# Substitutions in a minibinder against a LytTR family transcriptional regulator

Target, a LytTR family transcriptional regulator from Bacillota: MKSINDRIISYRTRKGRRMRVTEKLVNSPEEEGVTLEYIRLTKDFEEIKEYVRHKGETLSGYKQTKEKVSVRIEDVLYFETVDGCVFVYTVDCVYEIKGRLYQVEEKVSRRNICRASKTMLVNVDHIISVRTALNGRLYARMENDEEILIT

Starting minibinder, 86 residues: DRIGKELLKAFINSLSLEYISEEELEERYDIIKNNFDYFEDIEFGEEELEMKQEILENLKKVVETKEMSEETRKLFEEFIERLESQ

Co-folded model of the target and the binder:
């Protein structure tokens, strides 16, 4: 018997196998999750597992109070170095990250995050528009409405 | 400009993602279309050939596998031709 919060969808993979997908609406971020069900970890399931792991990757960030917080890399809009400290910006918050910008750049190298200047890394996945400036440089407008100059 | 080339690479890569939503896909199409003059003029040197080839590969993949309007398709095909002629 299916619960009223579940939806089951069947897909055919590239090899013609059916894959059951269920959905459940939850009430808090802590309840969000993905469960993989398989007899054997096939290539198709390996790809799904890696995608989910990739989506869930975090960095350690610090609030002004020095409280350590896990920051999902998927939620990052941009990183900025100010006075030798690296800050990470999300839609709602700003956190400090230990280390140097090049170390962050290496950690996120598999993502659509690129260096926008000497002091900034920008997550392309969170750009909402781009415009050109007079001298041919680009401005990227981020989801928090900030504009980042690409130099 | 290296940073502009990295931005182009990142935009095209984001279009090629298997799980991109239709809404996000259209946003990225609009960014490319609205800034085509800038992206069209990017030139790749010999030391950047690997980057150019990666961009070309992903552009062709997008044209072959993603839904797009005929207008968008013609623009992307023009872009591919431009890059190949360098």
């Amino acid at each position: 018997m299916k619960s009223i919060n579940d939806r089951i969808i069947s897909y055919r993979t590239r090899k013609g196998r059916r894959m059951r997908v269920t959905e459940k609406l939850v009430n808090s971020p802590e309840e969000e999750g993905v469960t993989l069900e398989y007899i054997r970890l096939t290539k198709d399931f390996e790809e799904i597992k890696e995608y989910v792991r990739h989506k869930g990757e975090t960095l350690s960030g610090y609030k002004q109070t020095k409280e350590k917080v896990s920051v999902r890399i998927e939620d990052v809009l941009y990183f900025e170095t100010v006075d030798g400290c690296v800050f990470v910006y999300t839609v709602d918050c700003v956190y400090e990250i230990k280390g140097r910008l090049y170390q962050v750049e290496e950690k996120v190298s598999r993502r659509n995050i690129c260096r926008a200047s000497k002091t900034m890394l920008v997550n392309v996945d969170h750009i909402i528009s781009v415009r050109t400036a007079l001298n041919g440089r680009l401005y990227a407008r981020m989801e928090n409405d900030e504009e980042i100059l690409i130099t | 400009d290296r940073i502009g080339k990295e931005l182009l690479k990142a935009f095209i890569n984001s279009l090629s993602l298997e799980y991109i939503s239709e809404e996000e896909l259209e946003e990225r199409y609009d960014i490319i279309k609205n800034n085509f003059d800038y992206f069209e003029d990017i030139e790749f040197g010999e030391e950047e050939l690997e980057m150019k080839q990666e961009i070309l590969e992903n552009l062709k993949k997008v044209v072959e596998t993603k839904e797009m309007s005929e207008e968008t398709r013609k623009l992307f095909e023009e872009f591919i031709e431009r890059l190949e002629s360098q």

The site on the target comprises the strand residues Cys114 to Ser117, Ile128 to Thr132, Arg137, Leu138 and Ile150, together with the loop residues Asn112, Val124 to Ile127, Gly136, Glu143 and Thr151. All structures and outcomes here are computed, and none is measured.

Each mutant is made from, and compared with, the best design so far, called the incumbent. The first incumbent is the starting design, which the model cannot place reliably on the target.

## S14V

For S14V, the model expects binding to fall. The substitution replaces a small hydroxyl side chain in binder helix 1 with a branched hydrophobic one. Neither design docks reliably, so contacts cannot explain the loss, and Ser14 stays.

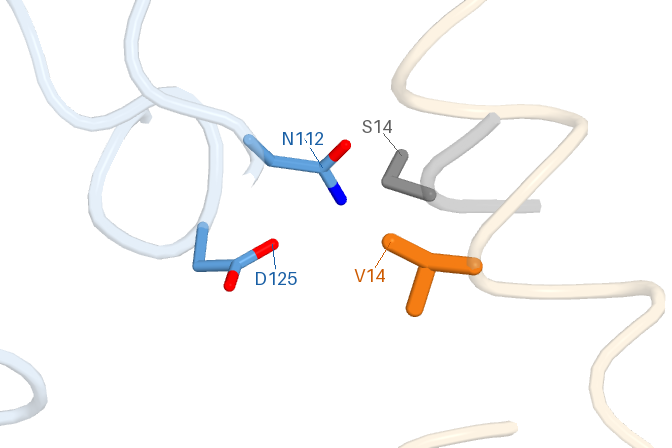
S14V beside target Asn112 and Asp125, with the old side chain in gray, the new one in orange and target residues in blue. In every panel, a dashed line is a polar contact in that particular model; the text counts only contacts that most of the models share.

## E6L and N13D

With E6L and N13D, the predicted interface is worse than the incumbent's. Helix 1 loses a negative charge at position 6 and gains one at position 13. The binding mode remains uncertain, and neither substitution is kept.

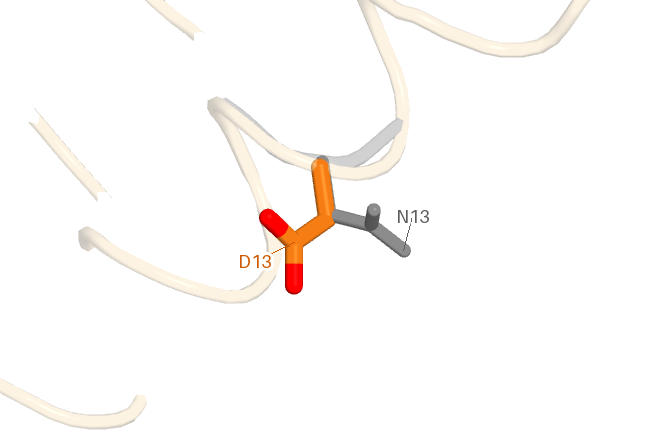
N13D, with the old binder laid onto the new pose and no target residue near enough to draw.

## A10T and Y19I

The A10T/Y19I mutant is predicted to bind about as tightly as the incumbent. Branched side chains enter helix 1 and the following loop, but there is still no dependable pose to interpret. The starting design remains the incumbent.

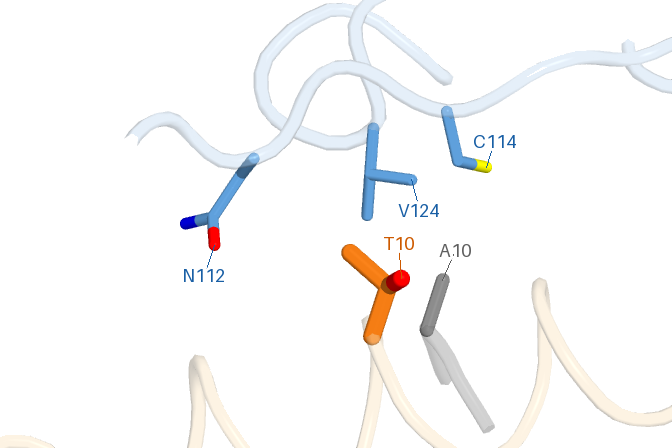
A10T with target Asn112, Cys114 and Val124.

## E27R and R28Y

Evaluated with E27R and R28Y, the binder is expected to bind far more strongly than the incumbent. A defined pose now appears. In helix 2, Arg27 hydrogen-bonds to the backbone of target Asp125 and Ile127 and rests against Ile128, while binder Tyr28 grazes target Val124 and Asp125.

Arginine plausibly suits this spot because its tip can donate hydrogen bonds to backbone carbonyls while its long stem covers a hydrophobic neighbour. The gain belongs to the pair, however, and both substitutions are carried forward.

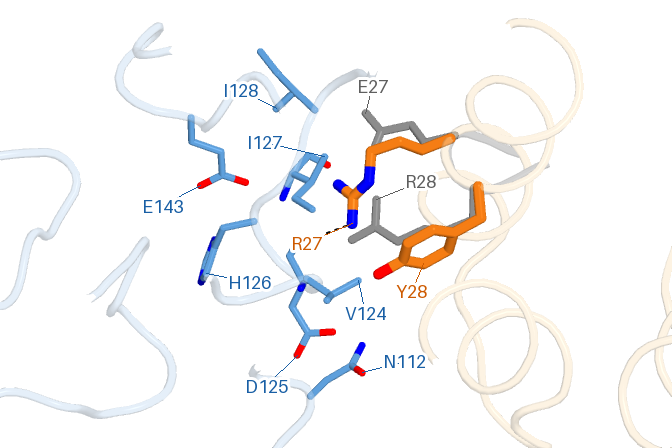
E27R and R28Y with target Asn112, Val124 to Ile128, and Glu143.

## G4K, R27E, Y28R and I31E

Once G4K, R27E, Y28R and I31E are introduced, the modelled interaction weakens sharply, and the pose becomes uncertain. Positions 27 and 28 revert to their starting residues, and a charge replaces binder Ile31, which lies against target Ser129 and Val130. Binder Gly4 has no lasting contact to lose, so the helix 2 changes are the likelier causes. The incumbent stands.

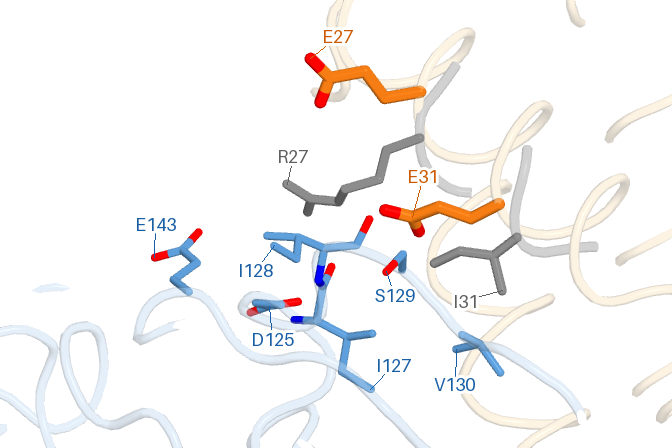
I31E and R27E laid onto the earlier pose, with target Asp125, Ile127 to Val130, and Glu143.

## E6W and Y28L

E6W and Y28L render the binder much less potent in predicted binding. In the incumbent, Glu6 only brushes target Cys114, and Tyr28 does the same at target Val124 and Asp125, yet the mutant has no reliable placement. Such light contacts do not explain so large a loss. Both substitutions are dropped.

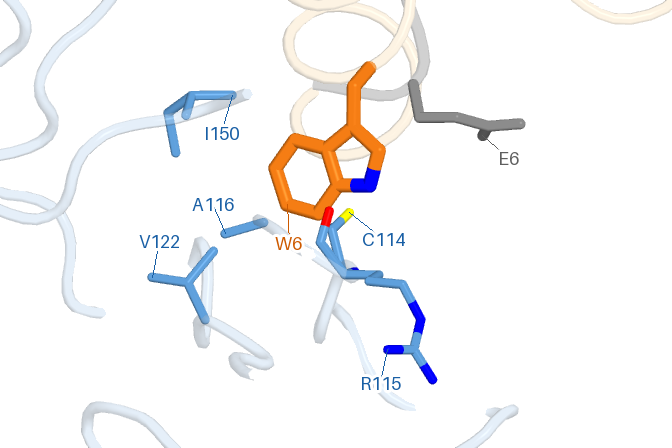
E6W laid onto the earlier pose, with target Cys114 to Ala116, Val122 and Ile150.

## A10G

For A10G, binding is expected to fall. Binder Ala10 packs against target Val124, whereas Gly10 makes a hydrogen bond from its backbone to target Asn112. Binder Ser14 also gains a bond to target Asp125. These gains apparently fail to offset the lost methyl group, or perhaps glycine's poor helix propensity, in this background. Ala10 stays.

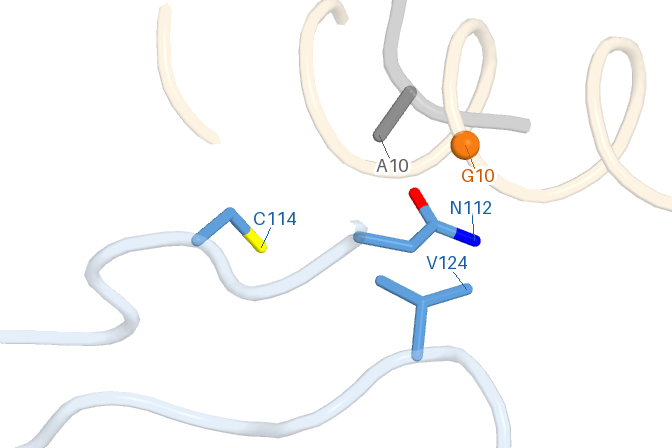
A10G with target Asn112, Cys114 and Val124.

## I31E and Y38R

The computed interface of I31E/Y38R is far worse than the incumbent's. Two helix 2 packing residues become charged: Ile31, which meets target Ser129 and Val130, and Tyr38, which meets target Leu138. The pose is no longer defined, plausibly because burying charge against nonpolar side chains is costly. Neither effect is isolated, and neither substitution is kept.

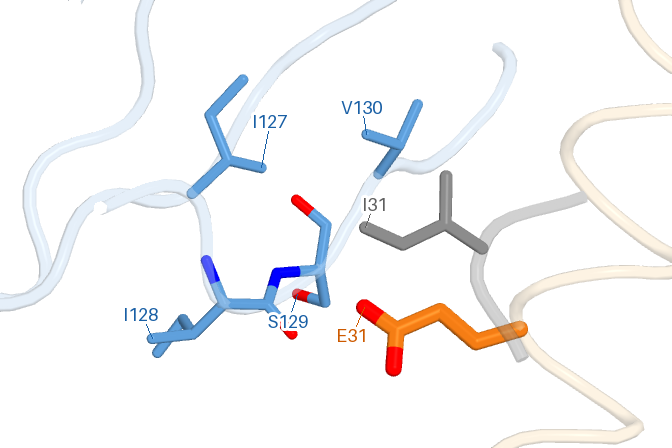
I31E laid onto the earlier pose, with target Ile127 to Val130.

## F11L, Y19F, Y38V and L49E

The mutant carrying F11L, Y19F, Y38V and L49E is predicted to bind less tightly than the incumbent. Binder Phe11 spans target Val124, Ile127 and Val130, while Leu11 reaches only Val124. In the binder's loop, Tyr19 skims target Tyr11, whereas Phe19 settles against target Ile48.

Binder Val38 retains the packing against target Leu138, now joined by binder Asn35, and position 49 in helix 3 makes no persistent contact in either form. Smaller side chains at 11 and 38 may cover less surface, but the cause is unresolved. The incumbent is retained.

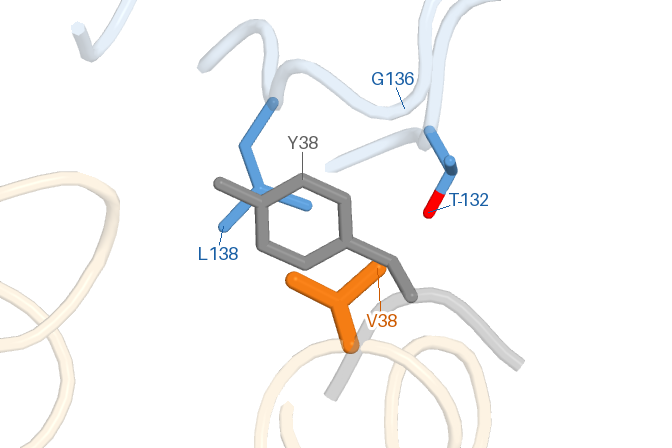
Y38V with target Thr132, Gly136 and Leu138.

## I3N

With I3N, the binder is computed to bind more strongly than the incumbent. Near the start of helix 1, Ile3 lies against target Ala116, Ile150 and Thr151. Asn3 instead packs with target Arg115, Ala116 and Thr151 and hydrogen-bonds to the backbone of Ala116 and Thr151. An amide can both donate and accept hydrogen bonds, so it probably satisfies exposed backbone groups that isoleucine can only cover. I3N is carried forward.

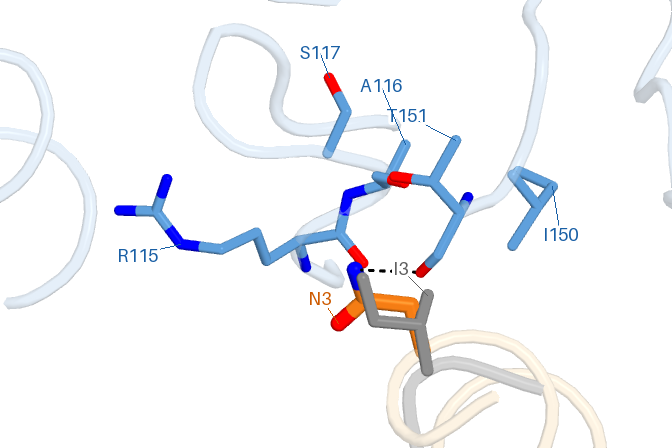
I3N with target Arg115 to Ser117, Ile150 and Thr151.

## E6L, N35Y, Y38R and E54K

Once E6L, N35Y, Y38R and E54K are in place, the predicted interaction weakens greatly. In the incumbent, Asn35 hydrogen-bonds to target Val130 and Thr132, and Tyr38 covers target Thr132 and Leu138. Binder Glu6 has only a glancing contact, and Glu54 in helix 3 has no steady one. Disruption of helix 2 is therefore a reasonable explanation for the mutant's uncertain docking. All four are discarded.

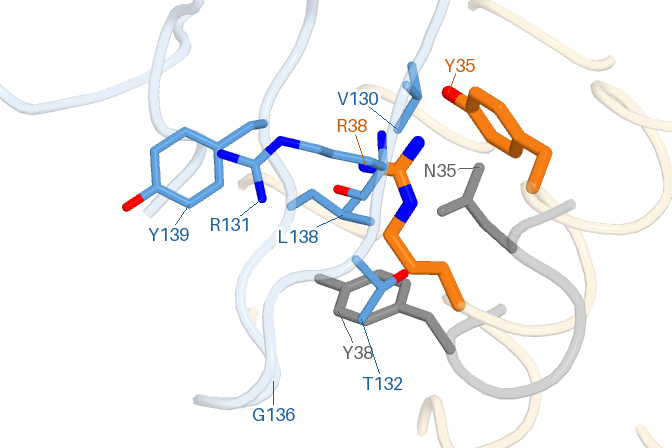
N35Y and Y38R laid onto the earlier pose, with target Val130 to Thr132, Gly136, Leu138 and Tyr139.

## Y28R

Y28R makes the binder far less potent at binding the target, according to the model. Binder Tyr28 lightly contacts target Asn112, Val124 and Asp125, while Arg28 grazes only Asp125. Helix 1 is affected too: Leu7 leaves target Ile150, and Ser14 loses its hydrogen bond to target Asn112, although the backbone of binder Ala10 gains one. The tyrosine may thus help seat the whole binder despite its light contacts. Tyr28 stays.

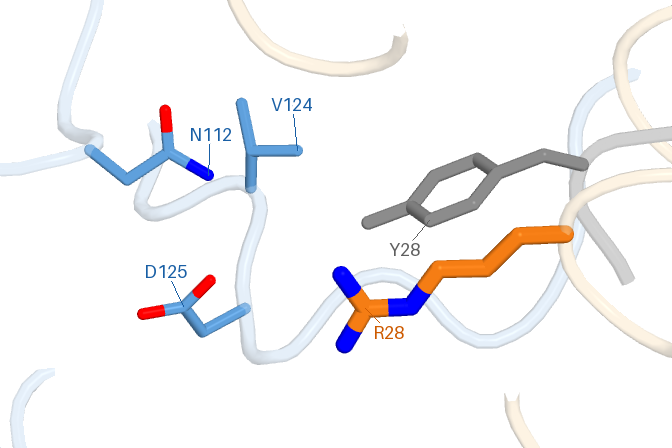
Y28R with target Asn112, Val124 and Asp125.

## R27E and Y38R

For R27E with Y38R, the model expects binding to fall steeply, and it finds no dependable pose. Glutamate cannot donate a hydrogen bond to the backbone of target Ile127 as binder Arg27 can, and Arg38 replaces the ring lying over target Thr132 and Leu138. Either change could be responsible, and the incumbent stands.

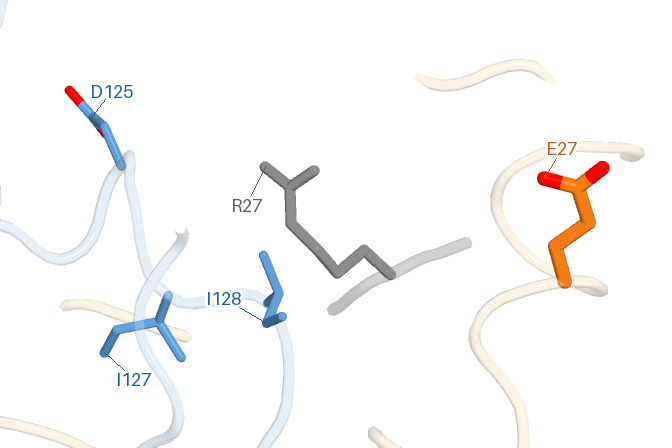
R27E laid onto the earlier pose, with target Asp125, Ile127 and Ile128.

## G4Q, A10G, F11L and S14V

With G4Q, A10G, F11L and S14V, the predicted interface is better than the incumbent's. All four lie in helix 1. Where Gly4 scarcely reaches target Ile150, Gln4 packs against it and bonds to its backbone. Gly10 trades packing on target Val124 for a backbone hydrogen bond to Asn112, Leu11 keeps only the Val124 contact, and Val14 gives up serine's bond to Asn112.

Elsewhere, binder Asn13 gains a hydrogen bond to target Asn112, Arg27 a salt bridge with target Glu143, and Tyr28 a bond to the backbone of target Val124. Binder Asn3 and Leu7 lose some packing.

A10G and S14V are each unfavorable alone in earlier backgrounds. Gln4 may outweigh their costs, or the set may seat the helix differently, but no mutant separates these possibilities. All four are carried forward.

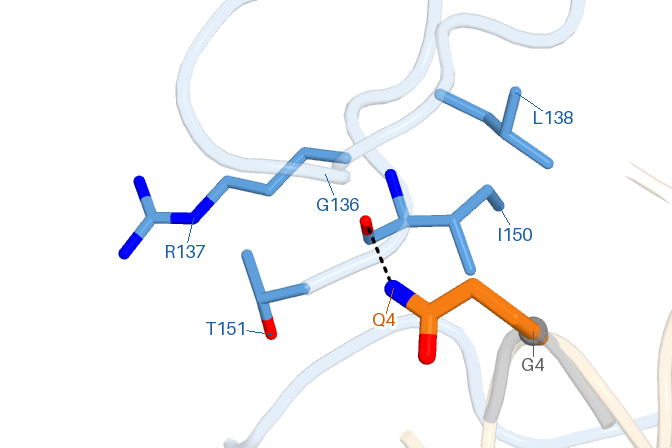
G4Q with target Gly136 to Leu138, Ile150 and Thr151.

## V14D, Y28I, I31P and F39I

The V14D/Y28I/I31P/F39I mutant is expected to bind far less tightly than the incumbent, and its placement is unreliable. Isoleucine lacks the hydroxyl of binder Tyr28, which bonds to the target backbone at Val124, Asp125 and Ile127. Proline probably distorts helix 2 where Ile31 meets target Ile128 to Val130. Binder Asp14 also brings like charge near target Asp125, and F39I removes a ring from target Leu138. None is kept.

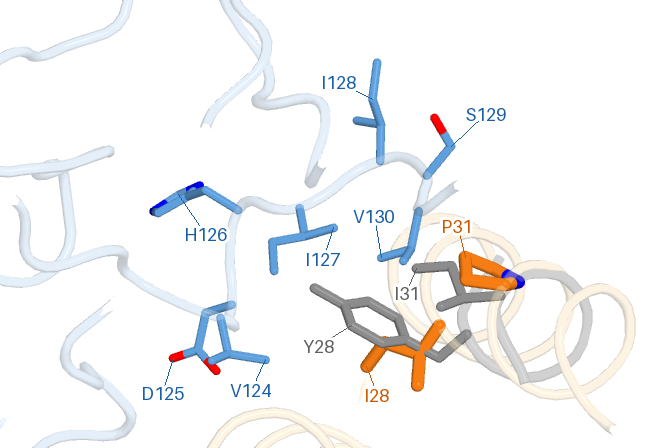
I31P and Y28I laid onto the earlier pose, with target Val124 to Val130.

## N3T and G10L

Evaluated together, N3T and G10L give much weaker predicted binding than the incumbent, with no settled pose. Threonine may be too short to reproduce the bonds from binder Asn3 to target Ala116 and Thr151. Leucine may crowd the spot where the backbone of binder Gly10 approaches target Asn112. The effects cannot be separated, and the incumbent is retained.

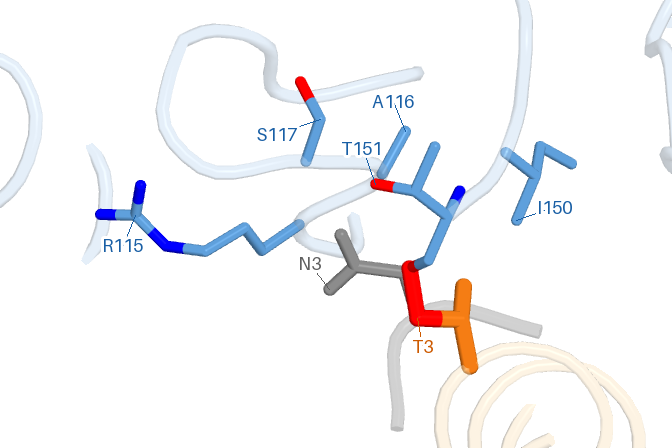
N3T with target Arg115 to Ser117, Ile150 and Thr151.

## E6W and I31R

Once E6W and I31R are introduced, the computed interaction weakens drastically, and docking becomes uncertain. A long cation replaces binder Ile31 against target Ile128 to Val130, while a bulky ring replaces binder Glu6 beside target Cys114. The result fits a need for compact nonpolar packing at position 31, although tryptophan may contribute. Both are dropped.

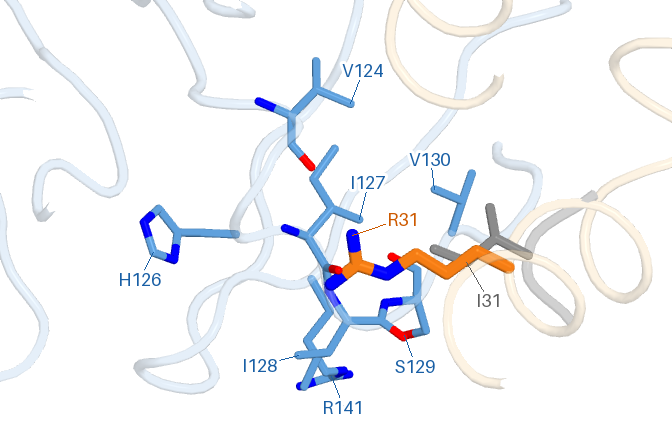
I31R laid onto the earlier pose, with target Val124, His126 to Val130, and Arg141.

## E6W and F39V

E6W and F39V leave the binder much less potent in modelled binding. Binder Trp6 leans on target Arg115, but Val39 loses the contact that Phe39 makes with target Leu138. Binder Gln4 moves from target Ile150 to the backbone of Gly136, and binder Arg27 loses its bond to target Ile127. New contacts from binder Asn3 and Asn35 apparently do not compensate for this rearrangement. The incumbent stands.

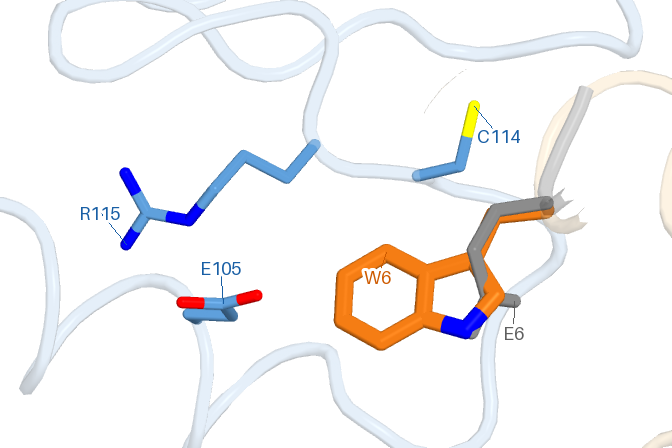
E6W with target Glu105, Cys114 and Arg115.

## N35F

For N35F, the model expects binding to fall. In helix 2, Phe35 packs against target Val130 and Leu138 but forfeits asparagine's hydrogen bond to the Val130 backbone. Although helix 1 gains some packing, binder Asn13 loses its bond to target Asn112, and binder Arg27 loses its links to target Ile127 and Glu143. Added hydrophobic contact seems a poor exchange for these polar interactions. Asn35 stays.

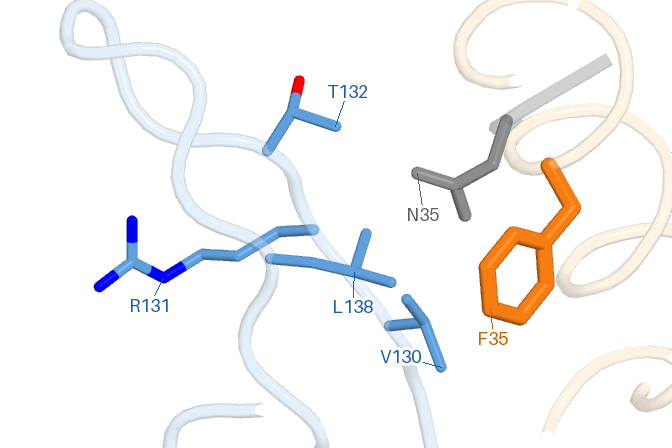
N35F with target Val130 to Thr132 and Leu138.

## The final design and what the target favors

The best design carries I3N, G4Q, A10G, F11L, S14V, E27R and R28Y. It has a confidently modelled interface and is predicted to bind far better than the starting design.

Final sequence: DRNQKELLKGLINVLSLEYISEEELERYYDIIKNNFDYFEDIEFGEEELEMKQEILENLKKVVETKEMSEETRKLFEEFIERLESQ

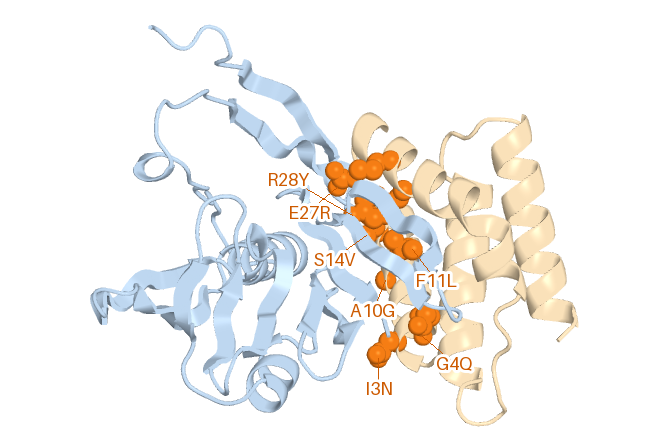
The whole final complex, with the target in pale blue, the binder in pale orange and side chains that differ from the start as orange spheres.

The predictions favor a binder that hydrogen-bonds to the target's exposed backbone while covering the hydrophobic side chains beside it. On helix 1, this means an amide at position 3 for target Ala116 and Thr151. Gln4 against target Ile150, Gly10 near target Asn112 and Leu11 on target Val124 are supported only as a set with Val14, in which binder Asn13 also bonds to target Asn112.

On helix 2, the favored residues are arginine at 27 for target Ile127, Ile128 and Glu143, tyrosine at 28 for the target loop from Val124 to Ile127, and asparagine at 35 for the backbone of target Val130. Nonpolar packing comes from isoleucine at 31, over target Ile128 to Val130, and from aromatic rings at 38 and 39, over target Leu138. Single substitutions support the choices at 3, 28 and 35, while the rest depend on contacts and combined changes.

The predictions disfavor arginine at 28 and phenylalanine at 35. With less certainty, they also argue against glutamate at 27, charge or proline at 31, arginine at 38, smaller side chains at 39, and hydrophobic bulk at 6 or 10.